# Mutational analysis of a minibinder against a HutD family protein

The target was a HutD family protein from Microbacteriaceae.

Target sequence: MERGAAIRPVRELPATRWRNGLGMTRQVASSSGSEQPDWRISIATVTDGTAFSTFSGYGRAFTPLAAGRISLLQGGVELSPDADGAVRFDGGVAISARVRGGASLAVNVMARTGLHECSRWRTVTGDFVNDDPSIRAVILAGGAVATLDGVKVSAPAVIEPGSFVQCTRARFLEIHICSTTTDSSYRQGHLS

Starting binder sequence: NDDEEFEEKLEDFFDLMTVLADEMDEEKFKKQFKENYEELFGDEDLDFEEFYKEFMEKIKELRQ

Here is the predicted structure of the unmutated complex.
Amino acid sequence: MERGAAIRPVRELPATRWRNGLGMTRQVASSSGSEQPDWRISIATVTDGTAFSTFSGYGRAFTPLAAGRISLLQGGVELSPDADGAVRFDGGVAISARVRGGASLAVNVMARTGLHECSRWRTVTGDFVNDDPSIRAVILAGGAVATLDGVKVSAPAVIEPGSFVQCTRARFLEIHICSTTTDSSYRQGHLS
Amino acid sequence: NDDEEFEEKLEDFFDLMTVLADEMDEEKFKKQFKENYEELFGDEDLDFEEFYKEFMEKIKELRQ
């Protein structure tokens, strides 16, 4: 049976230009095709001075693909990234971006309040498969070249979870999304 | 480690430029490429025009 799944270059993802013309969004994955999914993962092209749209009821995580290029500000105050470079904020608050050196890229995660999301960078040497059931997207970065069934794809690219990928050295961003209410019940309920 | 740090930034640069090339016309792309190039290298005495030309030739090959 077929084993692999698509490795798609980011440049080939469907893209939508923002109304203000200052950015572009490329869809990576979502929980559903509805207008208000429980979660959505996209890659944004961001230029200096961009103001983000607000989305009440969602938490957001914003992870630059190139370190040190994008700063997010709330009320003129720079928000601090975590150890993986992700900045988290309430989707209902006004956020603006400063970008050094021209346009840059970032991964944008939107998840309804009550879901837990985590973005982590990992380095892998050699072949791998990424099949943790909480993973919703895997993004290959850092100039890596990956091969699936003899087809060579250069970073940046989206790897379907569960794909078997051959590489020498790869850096990728894992995006996990799960329910915090279910997780609490799960951790406690299995013993009851 | 200075060499490793620069190599990572260069890899990130190529990741970025590969995507941006499909988002705008060539005139606007060259401007964005130059701004990103200057952020990475800090000065322009490396032959920018030859570097840009080689990148654009590579992108052409990848798109065929």

All structures and outcomes described here were predicted by computation, not measured in an experiment.

## 1. D15→G/Q32→H

Binder D15 hydrogen-bonded to the backbone of target G142 and G143 and lay against G142, A155 and P156, while binder Q32 bonded to the target's A103 backbone. Replacing both left predicted binding about the same, and the starting design remained the reference. G15 only grazed target A155 and P156, whereas H32 rested on target G102 and A103. Either the aspartate was dispensable or the histidine's packing offset its loss.

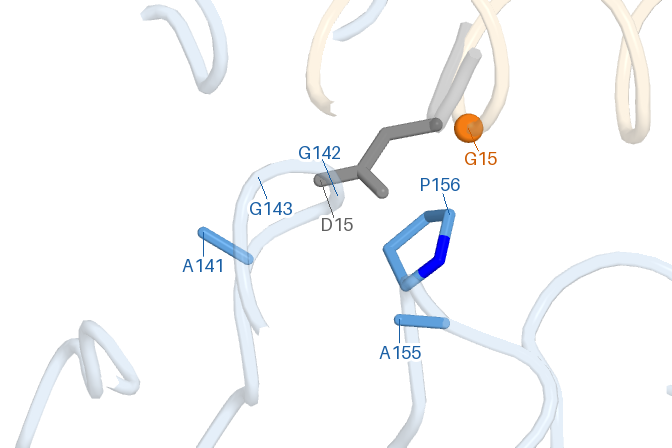
D15→G, with the old side chain in gray, the new residue in orange and target G142, G143, A155 and P156 in blue. Throughout, dashed lines are the polar contacts of just the one model drawn; the text counts only contacts that most of the models share.

## 2. E11→F/E39→K

Binder E11 touched target G142, and binder E39 lay against target R100 and G101, forming a salt bridge with the arginine. The mutations were predicted to weaken binding and were dropped. F11 covered target G142 and G143, but K39 kept only the G101 contact. A positive charge in place of R100's acidic partner was a plausible cause.

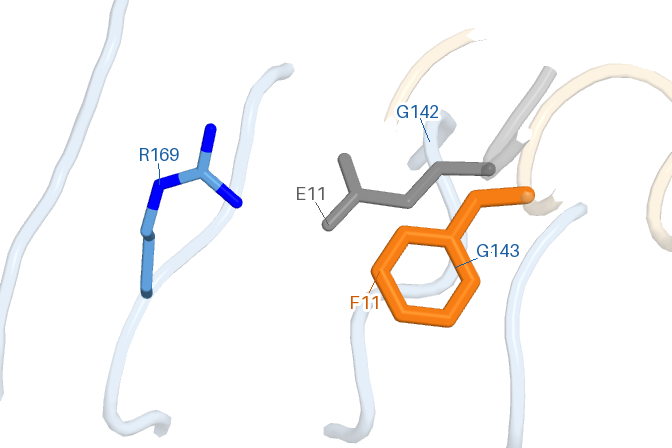
E11→F beside target G142, G143 and R169.

## 3. E23→W/E35→D

Binder E23 formed a salt bridge with target R26, hydrogen-bonded to T45 and R17 and contacted M24; binder E35 merely brushed target G101 and G102. This pair was expected to hurt severely and was discarded. The binder could no longer be placed reliably, perhaps because a bulky, neutral tryptophan could not reproduce the glutamate's polar interactions.

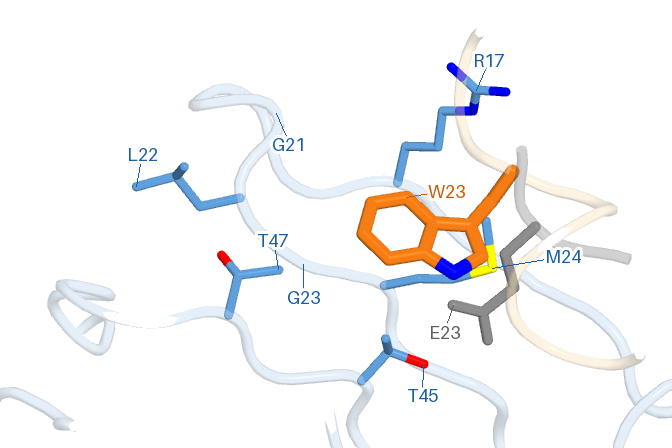
E23→W near target R17, M24, T45 and T47.

## 4. T18→E/V19→M

In the binder's first helix, T18 grazed target R11, and V19 sat against target V10, L105 and P156. The modelled interaction got weaker, so the reference stood. E18 found no stable partner, and M19 kept target L105 but traded V10 and P156 for R11 and R26. Methionine may have been too long for the nonpolar patch that valine occupied.

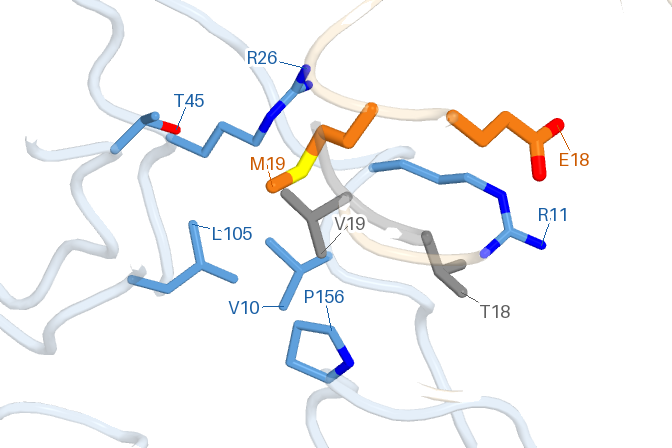
T18→E/V19→M with target V10, R11, R26, L105 and P156.

## 5. L20→M/D22→N

Binder L20 rested on target A103, and binder D22 formed a salt bridge with target R11. The substitutions were predicted to impair binding and were not kept. M20 additionally reached target T45, while N22 only skimmed R11 and R26. The extra packing apparently did not repay the lost charge pair, although methionine itself may have fitted poorly.

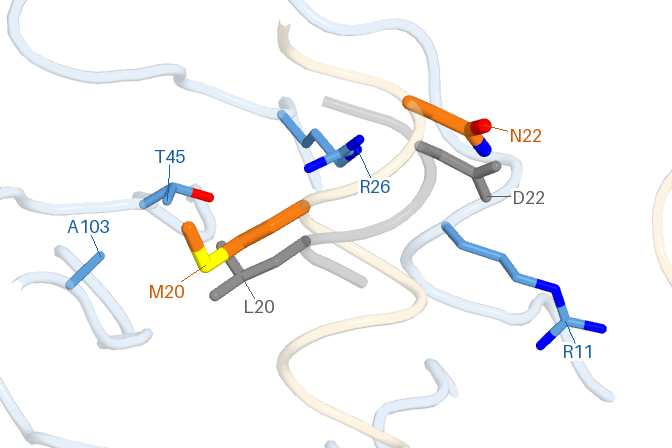
L20→M/D22→N with target R11, R26, T45 and A103.

## 6. L20→P/D22→S

This step altered the same binder residues, the partners of target A103 and R11. Predicted binding fell sharply, and the reference was retained. No dependable binding pose emerged. Proline lacks the backbone amide hydrogen that a helix needs and probably distorted the first helix, while serine could not supply the aspartate's charge.

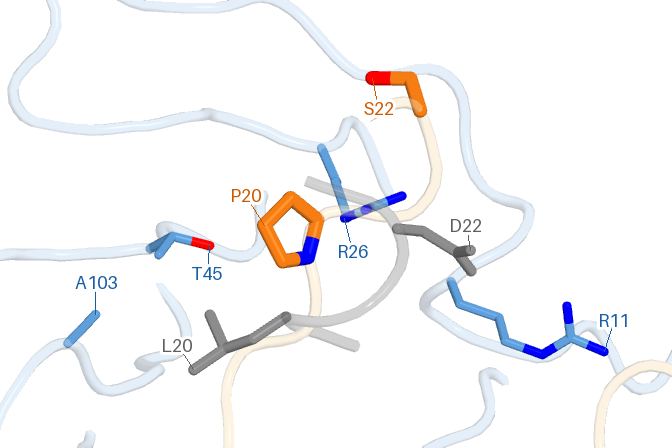
L20→P/D22→S overlaid on the reference pose, near target R11, R26, T45 and A103.

## 7. L20→K/E39→N

Binder L20 provided a nonpolar contact with target A103, and binder E39 paired with target R100. Changing them was predicted to weaken binding greatly, and the variant was set aside. Its position on the target was uncertain, so contacts offered no explanation. Placing a charge at a nonpolar site while removing a salt bridge could have been costly on both counts.

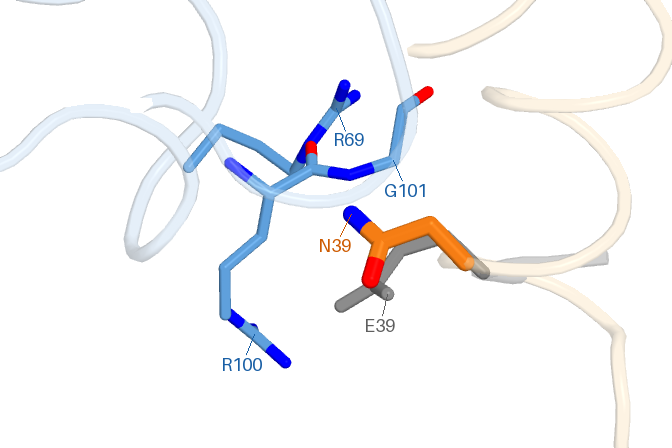
E39→N overlaid on the reference pose, near target R69, R100 and G101.

## 8. D15→E/L20→M

Binder D15 held the backbone of target G142 and G143, and binder L20 touched target A103. These conservative mutations were expected to hurt, and neither was adopted. E15 lost the hydrogen bonds and contacted only target A155; M20 again met T45 and A103. The longer acid may have overshot the glycine loop, but methionine, shared with step 5, was also suspect.

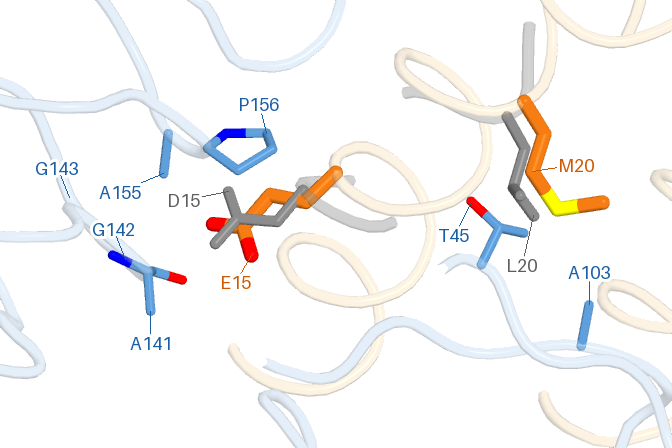
D15→E/L20→M with target T45, A103, G142, G143 and A155.

## 9. E11→S/E23→Y

Binder E11 lay against target G142, while binder E23 engaged target R17, M24, R26 and T45. The modelled interaction became far weaker, leaving the reference unchanged. As in step 3, an aromatic residue at position 23 came with no reliable placement of the binder, suggesting that this site depended on the glutamate.

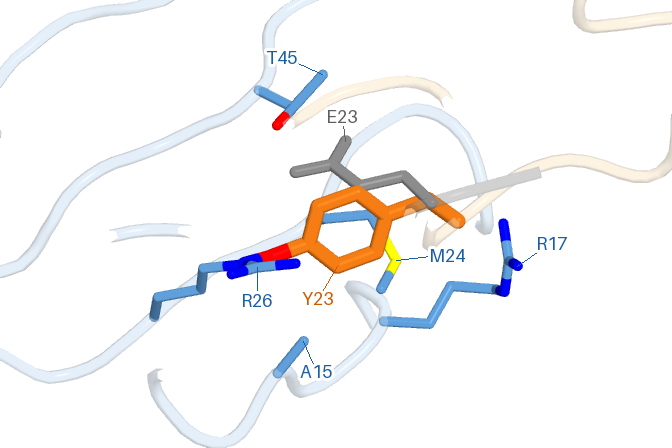
E23→Y near target R17, M24, R26 and T45.

## 10. D15→L/L62→I

Binder D15 bonded to the target's G142–G143 loop, and binder L62, in the third helix, had only marginal contact with target R11. The pair was predicted to impair binding and was dropped. I62 remained marginal, and L15 lay against target A155 and P156 without the hydrogen bonds. Together with steps 1 and 8, this suggested that position 15 tolerated a small residue better than a larger one.

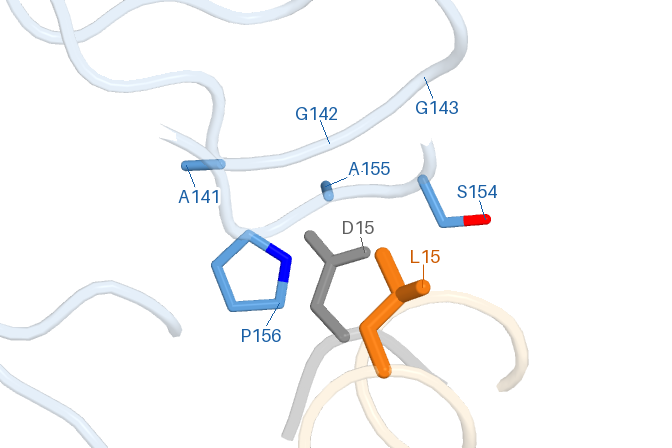
D15→L with target G142, G143, A155 and P156.

## 11. E11→N/F13→R

Binder E11 touched target G142, whereas binder F13 had no consistent partner on the target. The mutations were predicted to strengthen binding, and the variant became the reference. N11 made no stable contact and R13 approached the like-charged target R69, so local contacts did not explain the gain. The pose shifted, however: binder E8 formed a salt bridge with target R169, and binder L16 reached target L65 and P156. This repositioning may have supplied the benefit.

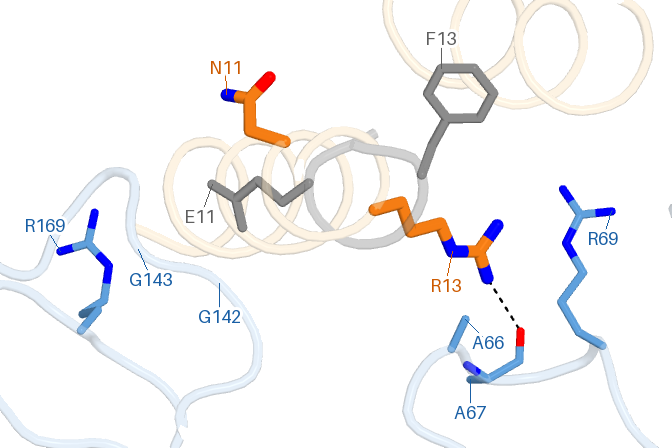
E11→N/F13→R with target A66, R69, G142, G143 and R169.

## 12. E4→R/V19→A

In the new reference, binder E4 formed a salt bridge with target R169, and binder V19 contacted target V10, R11, L105 and P156. A large loss of binding was predicted, and the mutations were discarded. R4 scarcely reached R169, and A19 retained only P156. Charge reversal and an underfilled nonpolar patch could each have contributed.

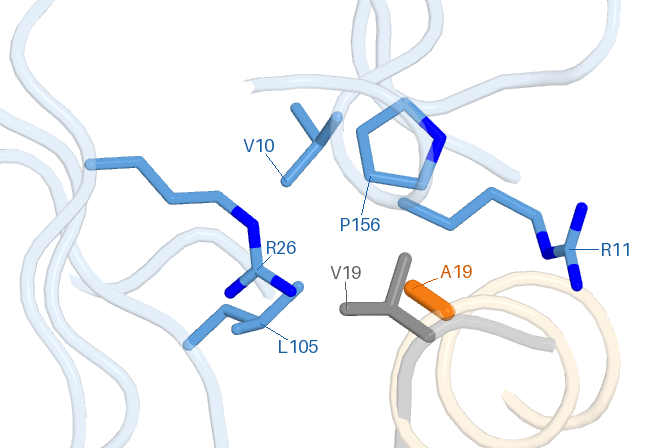
V19→A with target V10, R11, L105 and P156.

## 13. M24→F/Q32→L

The binder's loop residue M24 lay on target G102 and A103; binder Q32 touched target R69 and bonded to the backbone of G101 and A103. The modelled interaction got stronger, and both mutations were carried forward. F24 contacted target T47 and A103, while L32 covered G102 and A103. Nonpolar side chains probably suited this surface of small residues, although neither mutation was tested alone.

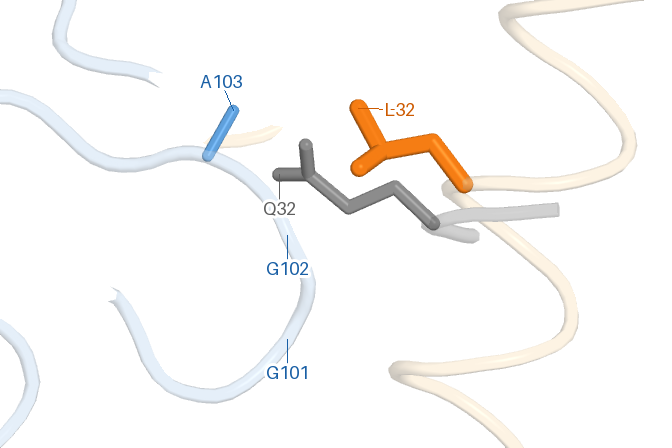
Q32→L, with the two binders overlaid, beside target G101, G102 and A103.

## 14. L16→V/F41→L

Binder L16 sat against target S104 and L105, and binder F41 had no lasting target contact. Predicted binding was essentially unchanged, so the step 13 design stayed the reference. V16 kept both contacts and L41 gained none, suggesting that a smaller aliphatic side chain sufficed at position 16.

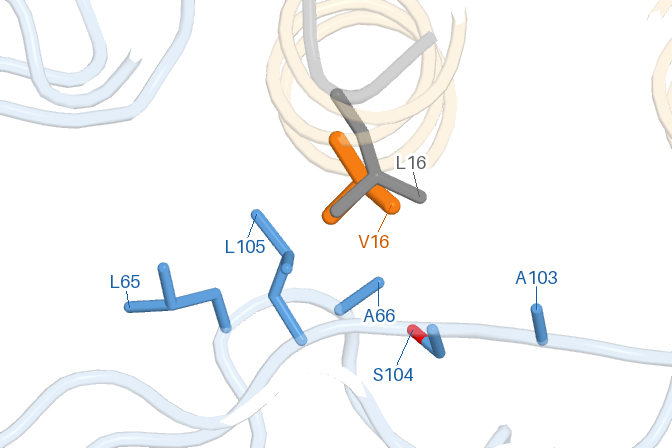
L16→V with target L65, A66, S104 and L105.

## 15. T18→V/K30→Y

Binder T18 lightly touched target R11 and A155, while binder K30 made no regular contact with the target. These mutations were predicted to improve binding and entered the reference. V18 only grazed R11 and Y30 found no partner, leaving the gain unexplained by contacts. An effect on the binder's own fold was possible.

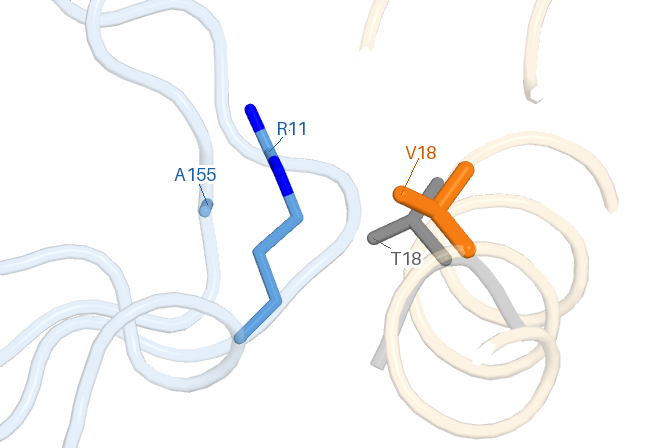
T18→V beside target R11 and A155.

## 16. E35→Q/E39→I

Binder E35 rested on target G101, and binder E39 now formed salt bridges with target R69 and R100. Removing both acids was expected to hurt, and the reference was kept. Q35 preserved the G101 contact, while I39 touched R100 with no charge to offer. As in steps 2 and 7, the result was consistent with a preference for an acid at position 39.

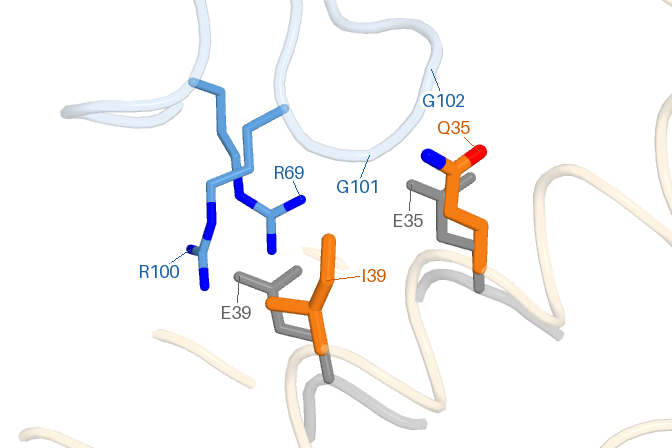
E35→Q/E39→I with target R69, R100, G101 and G102.

## 17. E4→D/L32→A

Binder E4 paired with target R169, and binder L32 covered target G102 and A103. Shortening both was predicted to weaken binding substantially, and neither change was retained. D4 had no stable contact, binder E8 also lost its salt bridge to R169, and A32 only brushed target G101. Both new side chains were probably too short to reach the former partners.

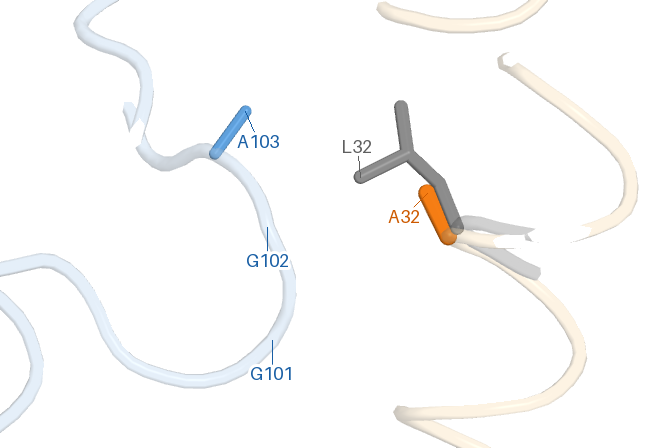
L32→A beside target G101, G102 and A103.

## 18. E23→S/E35→G

Binder E23 still engaged target R17, M24, R26 and T45, and binder E35 touched target G101. The modelled interaction got much weaker, and the variant was rejected. S23 kept only the backbone hydrogen bond to R17, and G35 lost steady contact. Loss of the E23 side chain was a likely cause, though glycine may also have loosened the second helix.

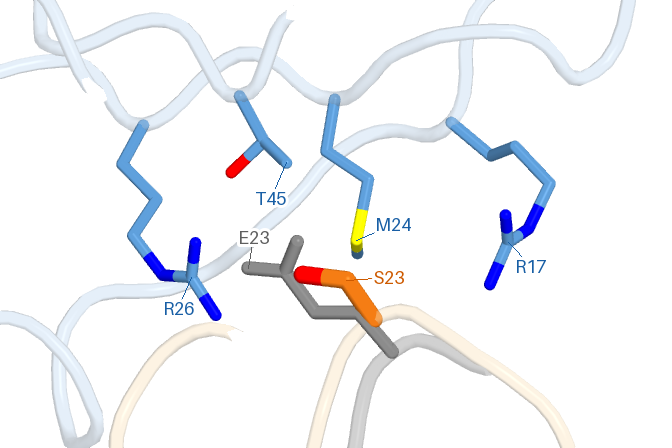
E23→S with target R17, M24, R26 and T45.

## The resulting design and the target's preferences

The best design came from step 15 and carried E11→N/F13→R/T18→V/M24→F/K30→Y/Q32→L. It was predicted to bind far better than the starting design, with a confidently modelled interface.

Final binder sequence: NDDEEFEEKLNDRFDLMVVLADEFDEEKFYKLFKENYEELFGDEDLDFEEFYKEFMEKIKELRQ

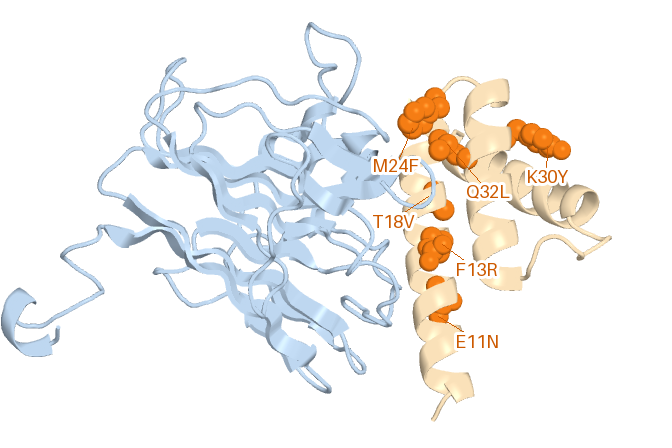
The final complex, with the target in pale blue, the binder in pale orange and side chains that differ from the start as orange spheres.

Because mutations came in pairs, preferences at single positions remained inferences. The predictions favored binder glutamates facing the target's arginines: E23 at R26, E39 at R69 and R100, and E4 and E8 at R169. Support was strongest for E23, since every variant that replaced it fared far worse.

They also favored nonpolar side chains of matching size: valine at binder position 19 against target L105 and P156, leucine or valine at 16 against S104 and L105, and leucine at 20 against A103. Binder F24 and L32 together suited the surface formed by target T47, G102 and A103. Beside target G142 and G143, binder position 15 appeared to suit a short hydrogen-bonding aspartate, with glycine tolerated in one pairing.

The predictions argued against removing, reversing or shortening the acids at binder positions 4, 23 and 39, enlarging 15, resizing 19, trimming 32 to alanine, and placing proline or lysine at 20.